Tuning a minibinder against a Rhodomicrobium hydrolase

The target is a hydrolase from Rhodomicrobium, or possibly one domain of it: MPSNEASEPLAIPAALSAVRYVARSIPGCAGSIALHGANCQRFAYAVIRHYGCEIADFRSSELWADEVFTQHVNEIEPLDLLFFNRESETYGAHVGVYMGAGLVAHLAKHVGTPTLWTLADFAARPEYANLIGAKRPIRRAAQPSKTVGSV

The starting minibinder is: QDLSLPDRILKAISSPKPMSASARKYYARFVKKLLDEGLISKARYNAFKRALKKQEEKSDDDDDDQ

Folding the sequences together gives this model.
Amino acid sequence: MPSNEASEPLAIPAALSAVRYVARSIPGCAGSIALHGANCQRFAYAVIRHYGCEIADFRSSELWADEVFTQHVNEIEPLDLLFFNRESETYGAHVGVYMGAGLVAHLAKHVGTPTLWTLADFAARPEYANLIGAKRPIRRAAQPSKTVGSV
Amino acid sequence: QDLSLPDRILKAISSPKPMSASARKYYARFVKKLLDEGLISKARYNAFKRALKKQEEKSDDDDDDQ
């Protein structure tokens, strides 16, 4: 089955829907991103943490290389972290969260607030035209979640 | 990955590639949590702490998004 039957995408959590882009607010910074803003990675990690995933406060190249909290995948599924760049370089890549139904949640400098884009929206922009790949967060055992397992 | 979580952590921390300060701080908190939950021994916790100290001596913190 190429997809799970749940056709609705996951939502950007309401508490994160008005986060501002702030370049200096990188993973690991103190304070709430709702008040202080976030860069793309800090926002993406907040989204997947909301949905029960564990992820360290990685920079882009560390996330790509990580084998503790994530794994490389070839088929995209909801909550996968997607890497976009002008070319194939993972350093400095833009990171978004696949939410299902062809939609990606992300926070980009030129947009300023969170948005859902299609993969085609990314492909239409030179700075995001290359989807380098996807990393799937590994969940710890015994995480309580209503979305674990198919329904 | 077939490695256990502690083995994956040790592999990551022992990599010659520098680790960012934010990742080091997260790993330090995470391995302390594993110790407190009884999932790793004190000896293994101390080995992780030594490996993180070596990472601190060679790390920089330079990454960007688009």
């Amino acid at each position: 089955m190429p997809s799970n039957e749940a056709s609705e995408p996951l939502a950007i959590p309401a508490a994160l829907s008005a986060v501002r882009y702030v370049a200096r607010s990188i993973p690991g910074c103190a304070g709430s991103i709702a008040l202080h803003g976030a860069n793309c990675q800090r926002f993406a990690y907040a989204v997947i943490r909301h949905y029960g995933c564990e992820i360290a406060d990685f920079r882009s190249s560390e996330l790509w290389a990580d084998e503790v909290f994530t794994q490389h995948v070839n088929e995209i599924e909801p909550l996968d972290l997607l890497f976009f760049n002008r070319e194939s370089e993972t350093y400095g890549a833009h990171v978004g969260v696949y939410m299902g139904a062809g939609l990606v949640a992300h926070l980009a400098k030129h947009v300023g607030t969170p948005t859902l884009w299609t993969l085609a929206d990314f492909a239409a922009r030179p700075e995001y035209a290359n989807l380098i790949g996807a990393k799937r967060p590994i969940r710890r055992a015994a995480q309580p979640s209503k979305t674990v397992g198919s329904v | 990955q077939d490695l256990s979580l502690p083995d994956r952590i040790l592999k990551a921390i022992s990599s010659p590639k520098p680790m960012s300060a934010s990742a080091r701080k997260y790993y330090a908190r995470f391995v302390k949590k594993l110790l407190d939950e009884g999932l790793i021994s004190k000896a293994r916790y101390n080995a992780f702490k030594r490996a993180l100290k070596k990472q601190e001596e060679k790390s920089d913190d330079d990454d960007d998004d688009q």

Every structure and binding effect here comes from computation, and none has been measured.

The first step is Y26V/Y27G/D63Y. On the binder's second helix, Y26 hydrogen-bonds to the target's E54 and lies against its I55, A56 and F69, while Y27 rests on its V68 and F69. D63, in the binder's tail, holds the target's loop around S60. Given these swaps, the variant is expected to fall far short of the parent, the best design so far. No reliable pose emerges. Removing two rings from a hydrophobic patch is a plausible cause, though the tail changes too.

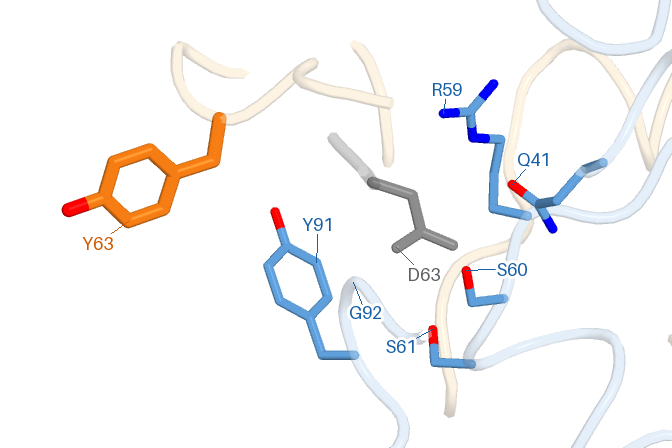
D63Y overlaid on the parent's pose near the target's R59, S60 and Y91, with the old side chain gray, the new one orange and target residues blue. Dashes in these pictures mark polar contacts in a single prediction; the discussion ignores those that don't recur across predictions.

Next comes F30V alone. The binder's F30, a turn further along that helix, sits against the target's E54, F69 and R140. Once valine is introduced, the design becomes a much weaker binder in the prediction, with no dependable placement. Valine probably cannot span the space the ring fills.

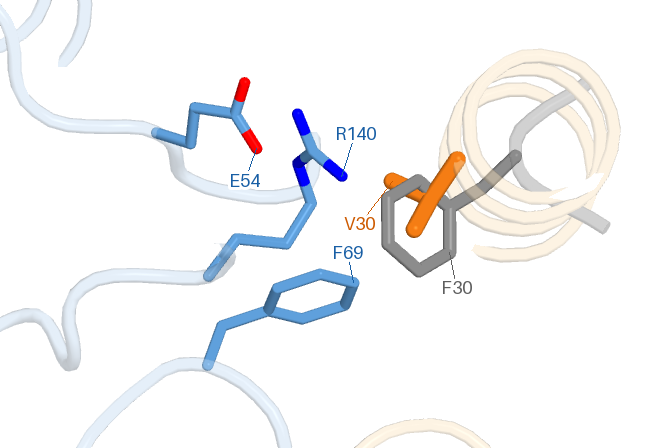
F30V beside the target's E54, F69 and R140.

In K17M/S20G/K33D, the loop residue K17 has no lasting contact, S20 hydrogen-bonds to the target's E62 through backbone and side chain, and K33 forms a salt bridge with the target's E54. The variant's predicted binding is judged worse than the parent's. Its pose is uncertain, but losing a hydroxyl and facing a glutamate with aspartate could both hurt.

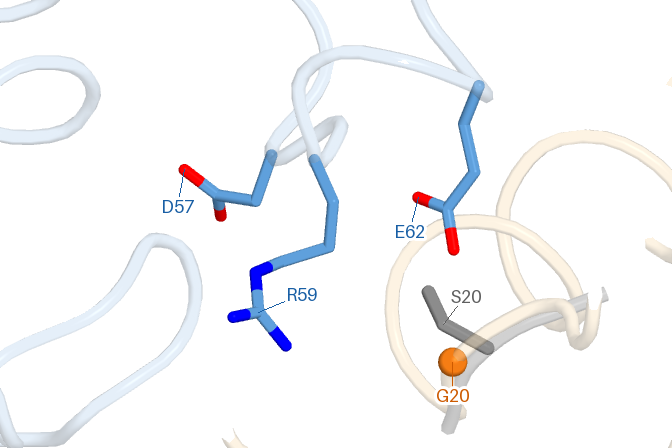
S20G near the target's D57, R59 and E62.

L5M changes a first-helix leucine that only grazes the target's V68. The resulting complex is predicted to be about as tight as the parent's. Methionine reaches the target's V68 and R140, but the binder shifts and its tail gives up some contacts, so gains and losses may cancel. The swap is not kept.

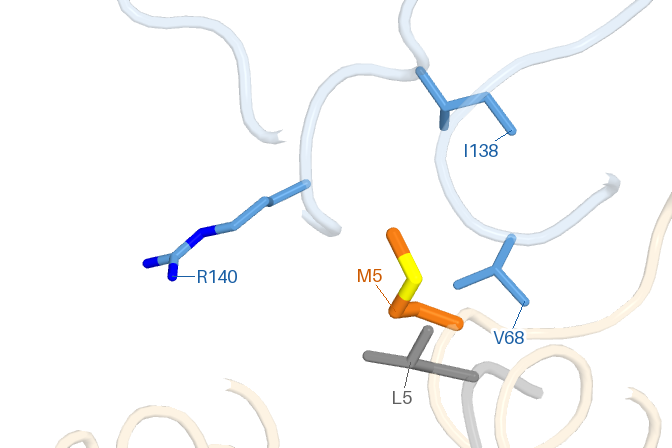
L5M with the target's V68, I138 and R140.

I9L/E37T/D62Q alters I9, which brushes the target's V68, E37, which has no regular partner, and D62, which hydrogen-bonds to the target's Y91. The set leaves a far weaker predicted binder. There is no trustworthy pose, and the modest original contacts do not explain so large a drop.

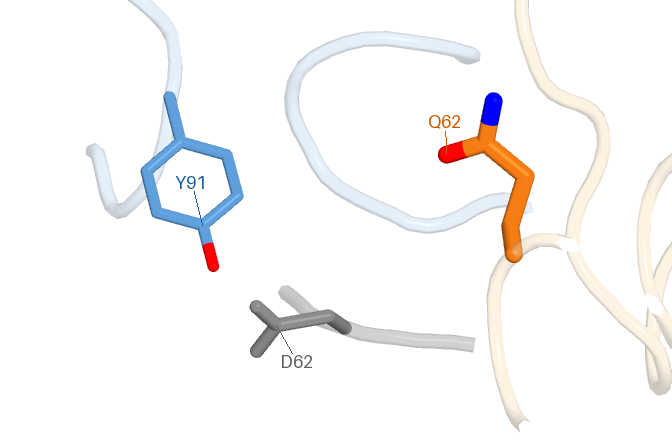
D62Q overlaid on the parent's pose beside the target's Y91.

L5F/K33R/S59A revisits L5, at the edge of the target's V68, and K33, paired with the target's E54. The tail's S59 has no steady contact. With these swaps, the variant is expected to surpass the parent by a wide margin, and it becomes the new parent. F5 packs against the target's V68 and R139, and R33 keeps the salt bridge, though close to the positive R139. The pose shifts, drawing Y26 onto the target's E54 and I55 while the tail loses contacts. Better hydrophobic coverage may help, but no single swap can take the credit.

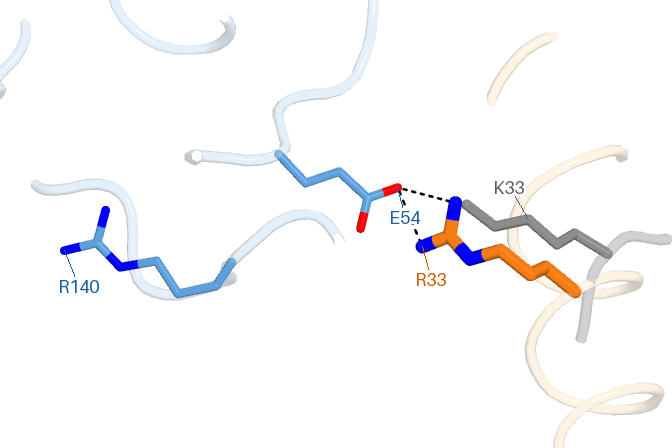
K33R with the target's E54 and R140.

In A23S/Y26W/E37T, A23 lightly touches the target's D57, F58 and E62, Y26 hydrogen-bonds to the target's E54 and I55 backbone, and E37 skims the target's A142. Once these swaps are in, the modelled binder becomes much weaker. S23 gains hydrogen bonds to the target's D57 and E62, but W26 loses both of tyrosine's, and the pose moves, pulling Y27 off the target's V68. The larger ring may fit poorly, though it is not tested alone.

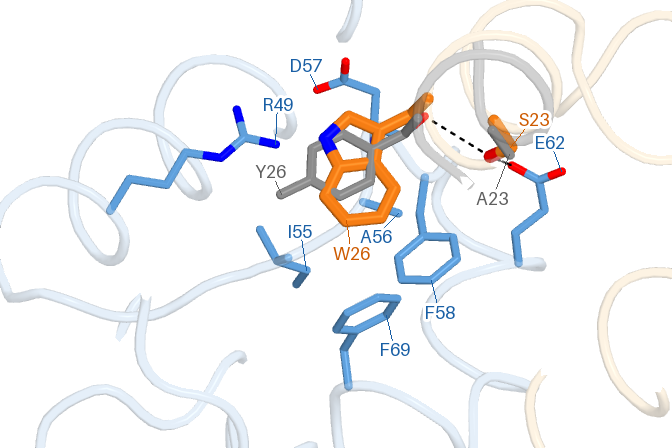
Y26W and A23S among the target's I55, A56, D57, E62 and F69.

S20D/Y26R/L34F replaces the serine bonded to the target's E62, the tyrosine lying on its I55, A56 and F69, and a leucine just reaching its R139. Computed binding is judged far worse, and the binder finds no convincing position. Aspartate could repel the target's E62, and arginine is probably a poor substitute for a packed ring.

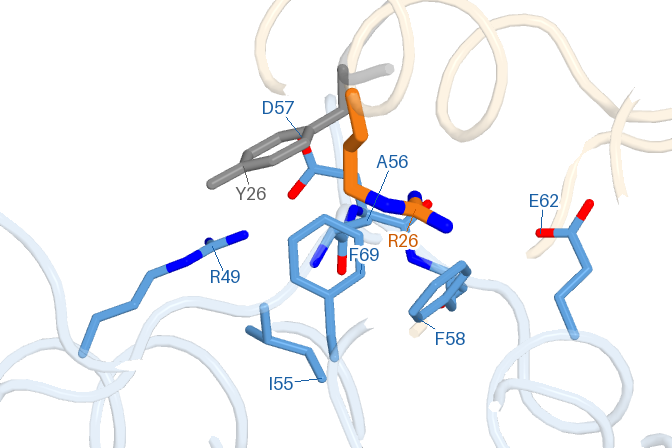
Y26R overlaid on the parent's pose near the target's I55, A56 and F69.

Y27V changes only the tyrosine resting on the target's V68 and F69. The modelled complex is likely much looser than the parent's, and its geometry is unresolved. Since valine is itself hydrophobic, this patch seems to need the reach or flat face of a ring.

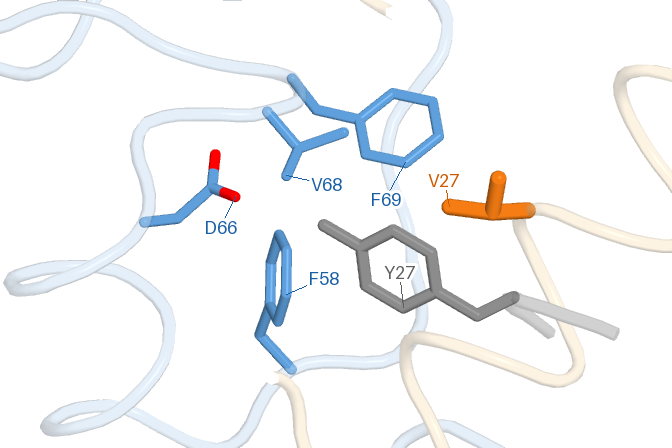
Y27V with the target's F58, D66, V68 and F69.

Y26R/Y27R/R29K swaps both tyrosines that cover the target's F69, plus R29, here in only light contact with the target's D57. This leaves a much weaker binder by prediction, without a credible pose. The target has acidic residues nearby, but added positive charge apparently cannot replace aromatic packing.

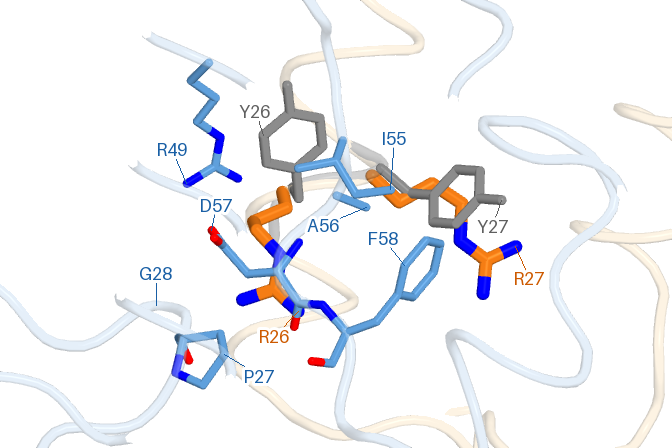
Y26R and Y27R overlaid on the parent's pose near the target's I55, A56, D57 and F58.

Q66V alters the binder's last residue, which only brushes the target's R59. Given this swap, the variant is expected to roughly equal the parent, which stays in place. Valine makes the same faint contact, suggesting that the tip of the tail contributes little.

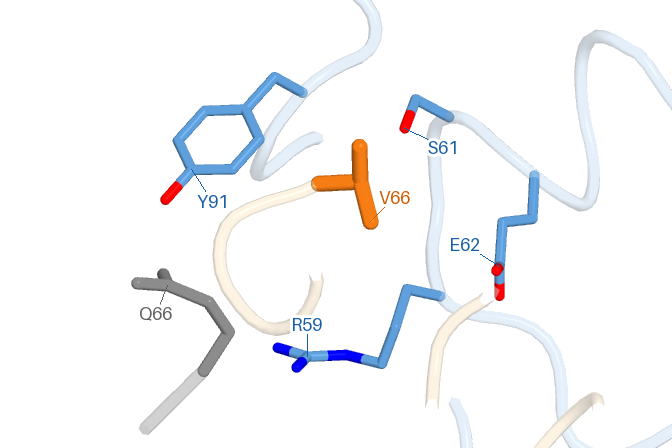
Q66V near the target's R59, S61, E62 and Y91, with the old binder overlaid on the new pose.

F5W/A23Y/E37F puts large rings in place of F5, which lies on the target's V68 and R139, A23, beside its D57, F58 and E62, and E37, near its A142. With all three introduced, predicted binding becomes far weaker. No clear pose is found. Crowding is one possibility, especially where tyrosine replaces a small alanine facing the target.

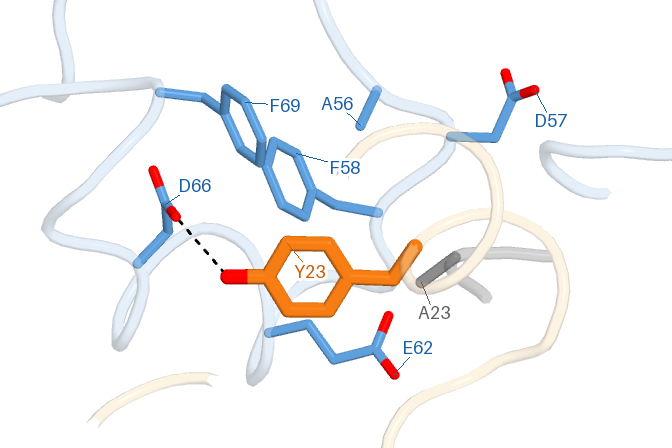
A23Y among the target's D57, F58, E62 and F69.

In A12M/K17H/M19H, A12 grazes the target's V68, K17 has no stable partner, and M19 grazes the target's E62. The variant's modelled binding is rated far below the parent's. Its placement is unreliable, and such slight original contacts leave the loss unexplained.

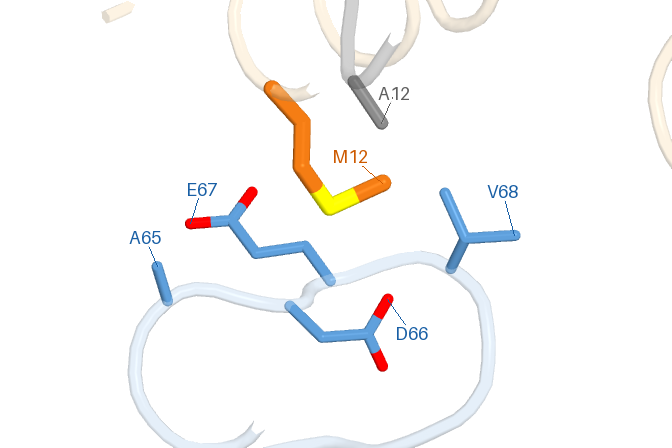
A12M beside the target's A65, D66, E67 and V68.

R33F removes the binder's salt bridge to the target's E54, along with a positive charge near the target's R139. The predicted complex is likely much looser, with no well-defined pose. Pairing with the glutamate seems to matter more than relieving any repulsion from the arginine.

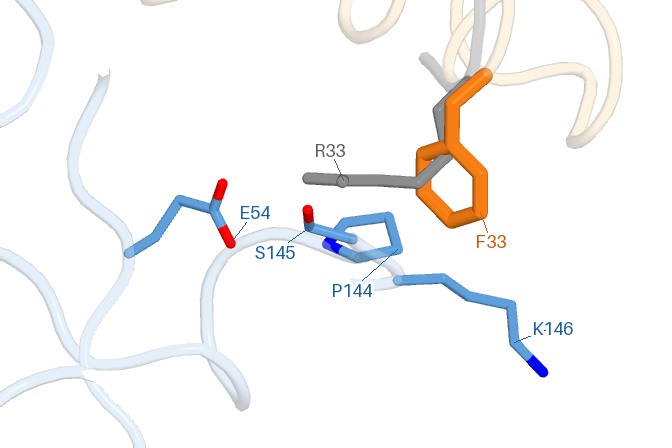
R33F with the target's E54, P144, S145 and K146.

S20G/A23K/R33K changes S20, which contacts the target's R59 and E62, A23, next to its D57 and F58, and R33, paired with its E54. The combination leaves a far weaker binder in the model, and no pose can be trusted. Lysine makes the position 33 salt bridge in the starting design, so the lost hydroxyl or the bulk at 23 may be more to blame.

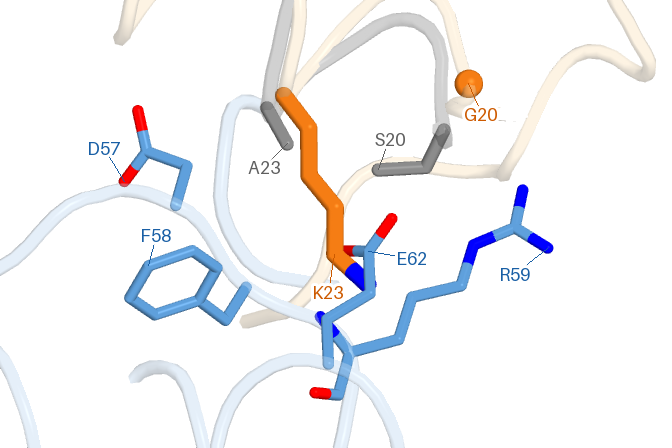
A23K and S20G overlaid on the parent's pose near the target's D57, F58, R59 and E62.

F30V returns on the current parent, where F30 meets the target's E54, F69 and R139. Given the swap, the variant is expected to fall short of the parent. Valine hardly reaches the target's E54 and F69. The binder's F5 and R8 gain contacts at the target's F69 and V68, which may cushion the loss without replacing the ring.

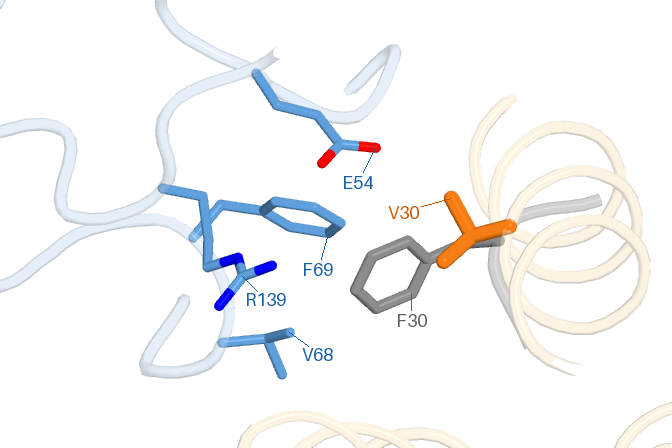
F30V with the target's E54, V68, F69 and R139.

F30V/D60K/D63E combines the swap of that same packed ring with changes to two tail aspartates that lack steady contacts in this parent. Once these are introduced, the binder is predicted to be weaker. V30 again makes only marginal contact, and neither new tail residue finds a partner. The result resembles F30V alone, pointing to the missing ring.

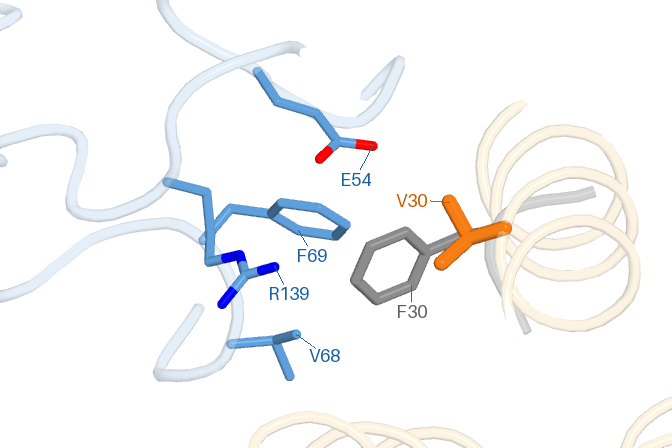
F30V, from the triple swap, beside the target's E54, V68, F69 and R139.

S22G removes a serine near the start of the second helix that hydrogen-bonds to the target's D57 backbone. Its predicted binding is judged better, and this variant becomes the parent. G22 lightly touches the target's P27, G28 and D57, while the binder's A23 gains a backbone-to-backbone hydrogen bond with that D57. Dropping the side chain probably lets the two main chains approach more closely.

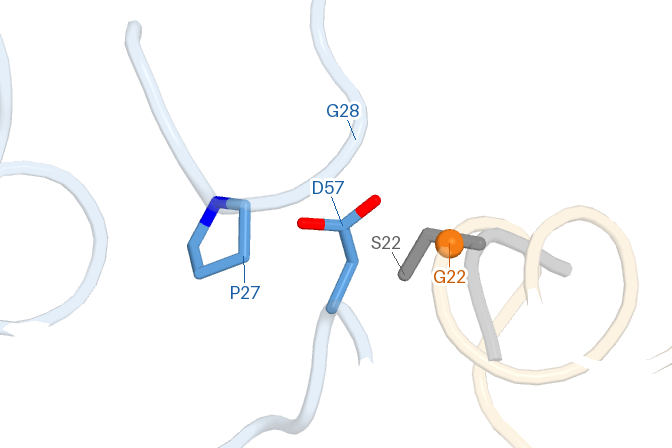
S22G with the target's P27, G28 and D57.

In I9E/M19Q/D63A, I9 now packs against the target's V68, while M19 and D63 only skim the target's E62 and R59, respectively. The computed complex is likely far looser than the parent's. E9 forms a salt bridge with the target's R139, and the backbones of Q19 and A63 hydrogen-bond to the target's E62 and Y91. However, F5 leaves the target's R139, F30 leaves its E54, and R29 loses a salt bridge to its D57. The new polar contacts seem a poor trade for the established ones.

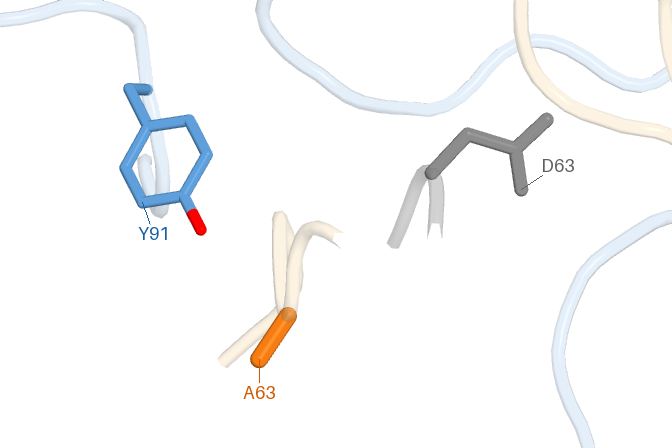
D63A near the target's Y91, with the old binder overlaid on the new pose.

The best design carries L5F/S22G/K33R/S59A, has a confidently modelled interface, and is predicted to bind far better than the start: QDLSFPDRILKAISSPKPMSAGARKYYARFVKRLLDEGLISKARYNAFKRALKKQEEKADDDDDDQ

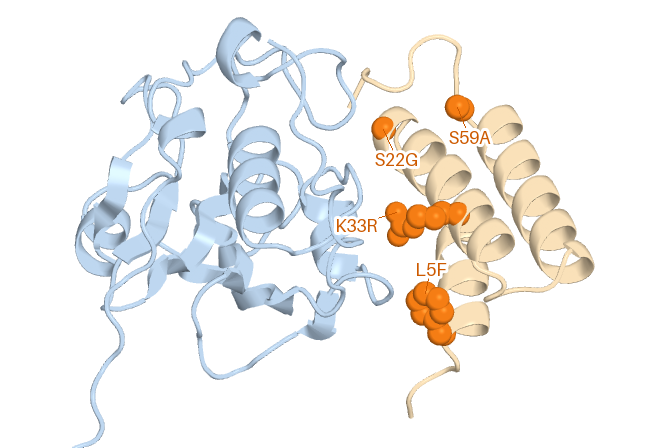
The final complex, with the target pale blue, the binder pale orange and side chains that differ from the start as orange spheres.

Against this target, the predictions favor an aromatic cluster of binder residues Y26, Y27 and F30 around the target's F69, extending to its I55, A56 and V68. Single swaps to valine argue for rings at 27 and 30, while the case for tyrosine at 26 rests on combined swaps. The first helix adds hydrophobic contact through F5 and I9, and its R8 hydrogen-bonds to the target's E67 backbone.

Around that cluster, the models favor a positive side chain at binder position 33 for the target's E54, R29 for its D57, and S20 for its E62. Glycine at 22, with alanine at 23, suits a close approach to the target's D57 backbone. The binder's tail holds no firm contact in the final model. The predictions weigh against shrinking the central rings or removing the positive charge at 33 and, less certainly, against bulk at 23 or charge at 9, 26 and 27.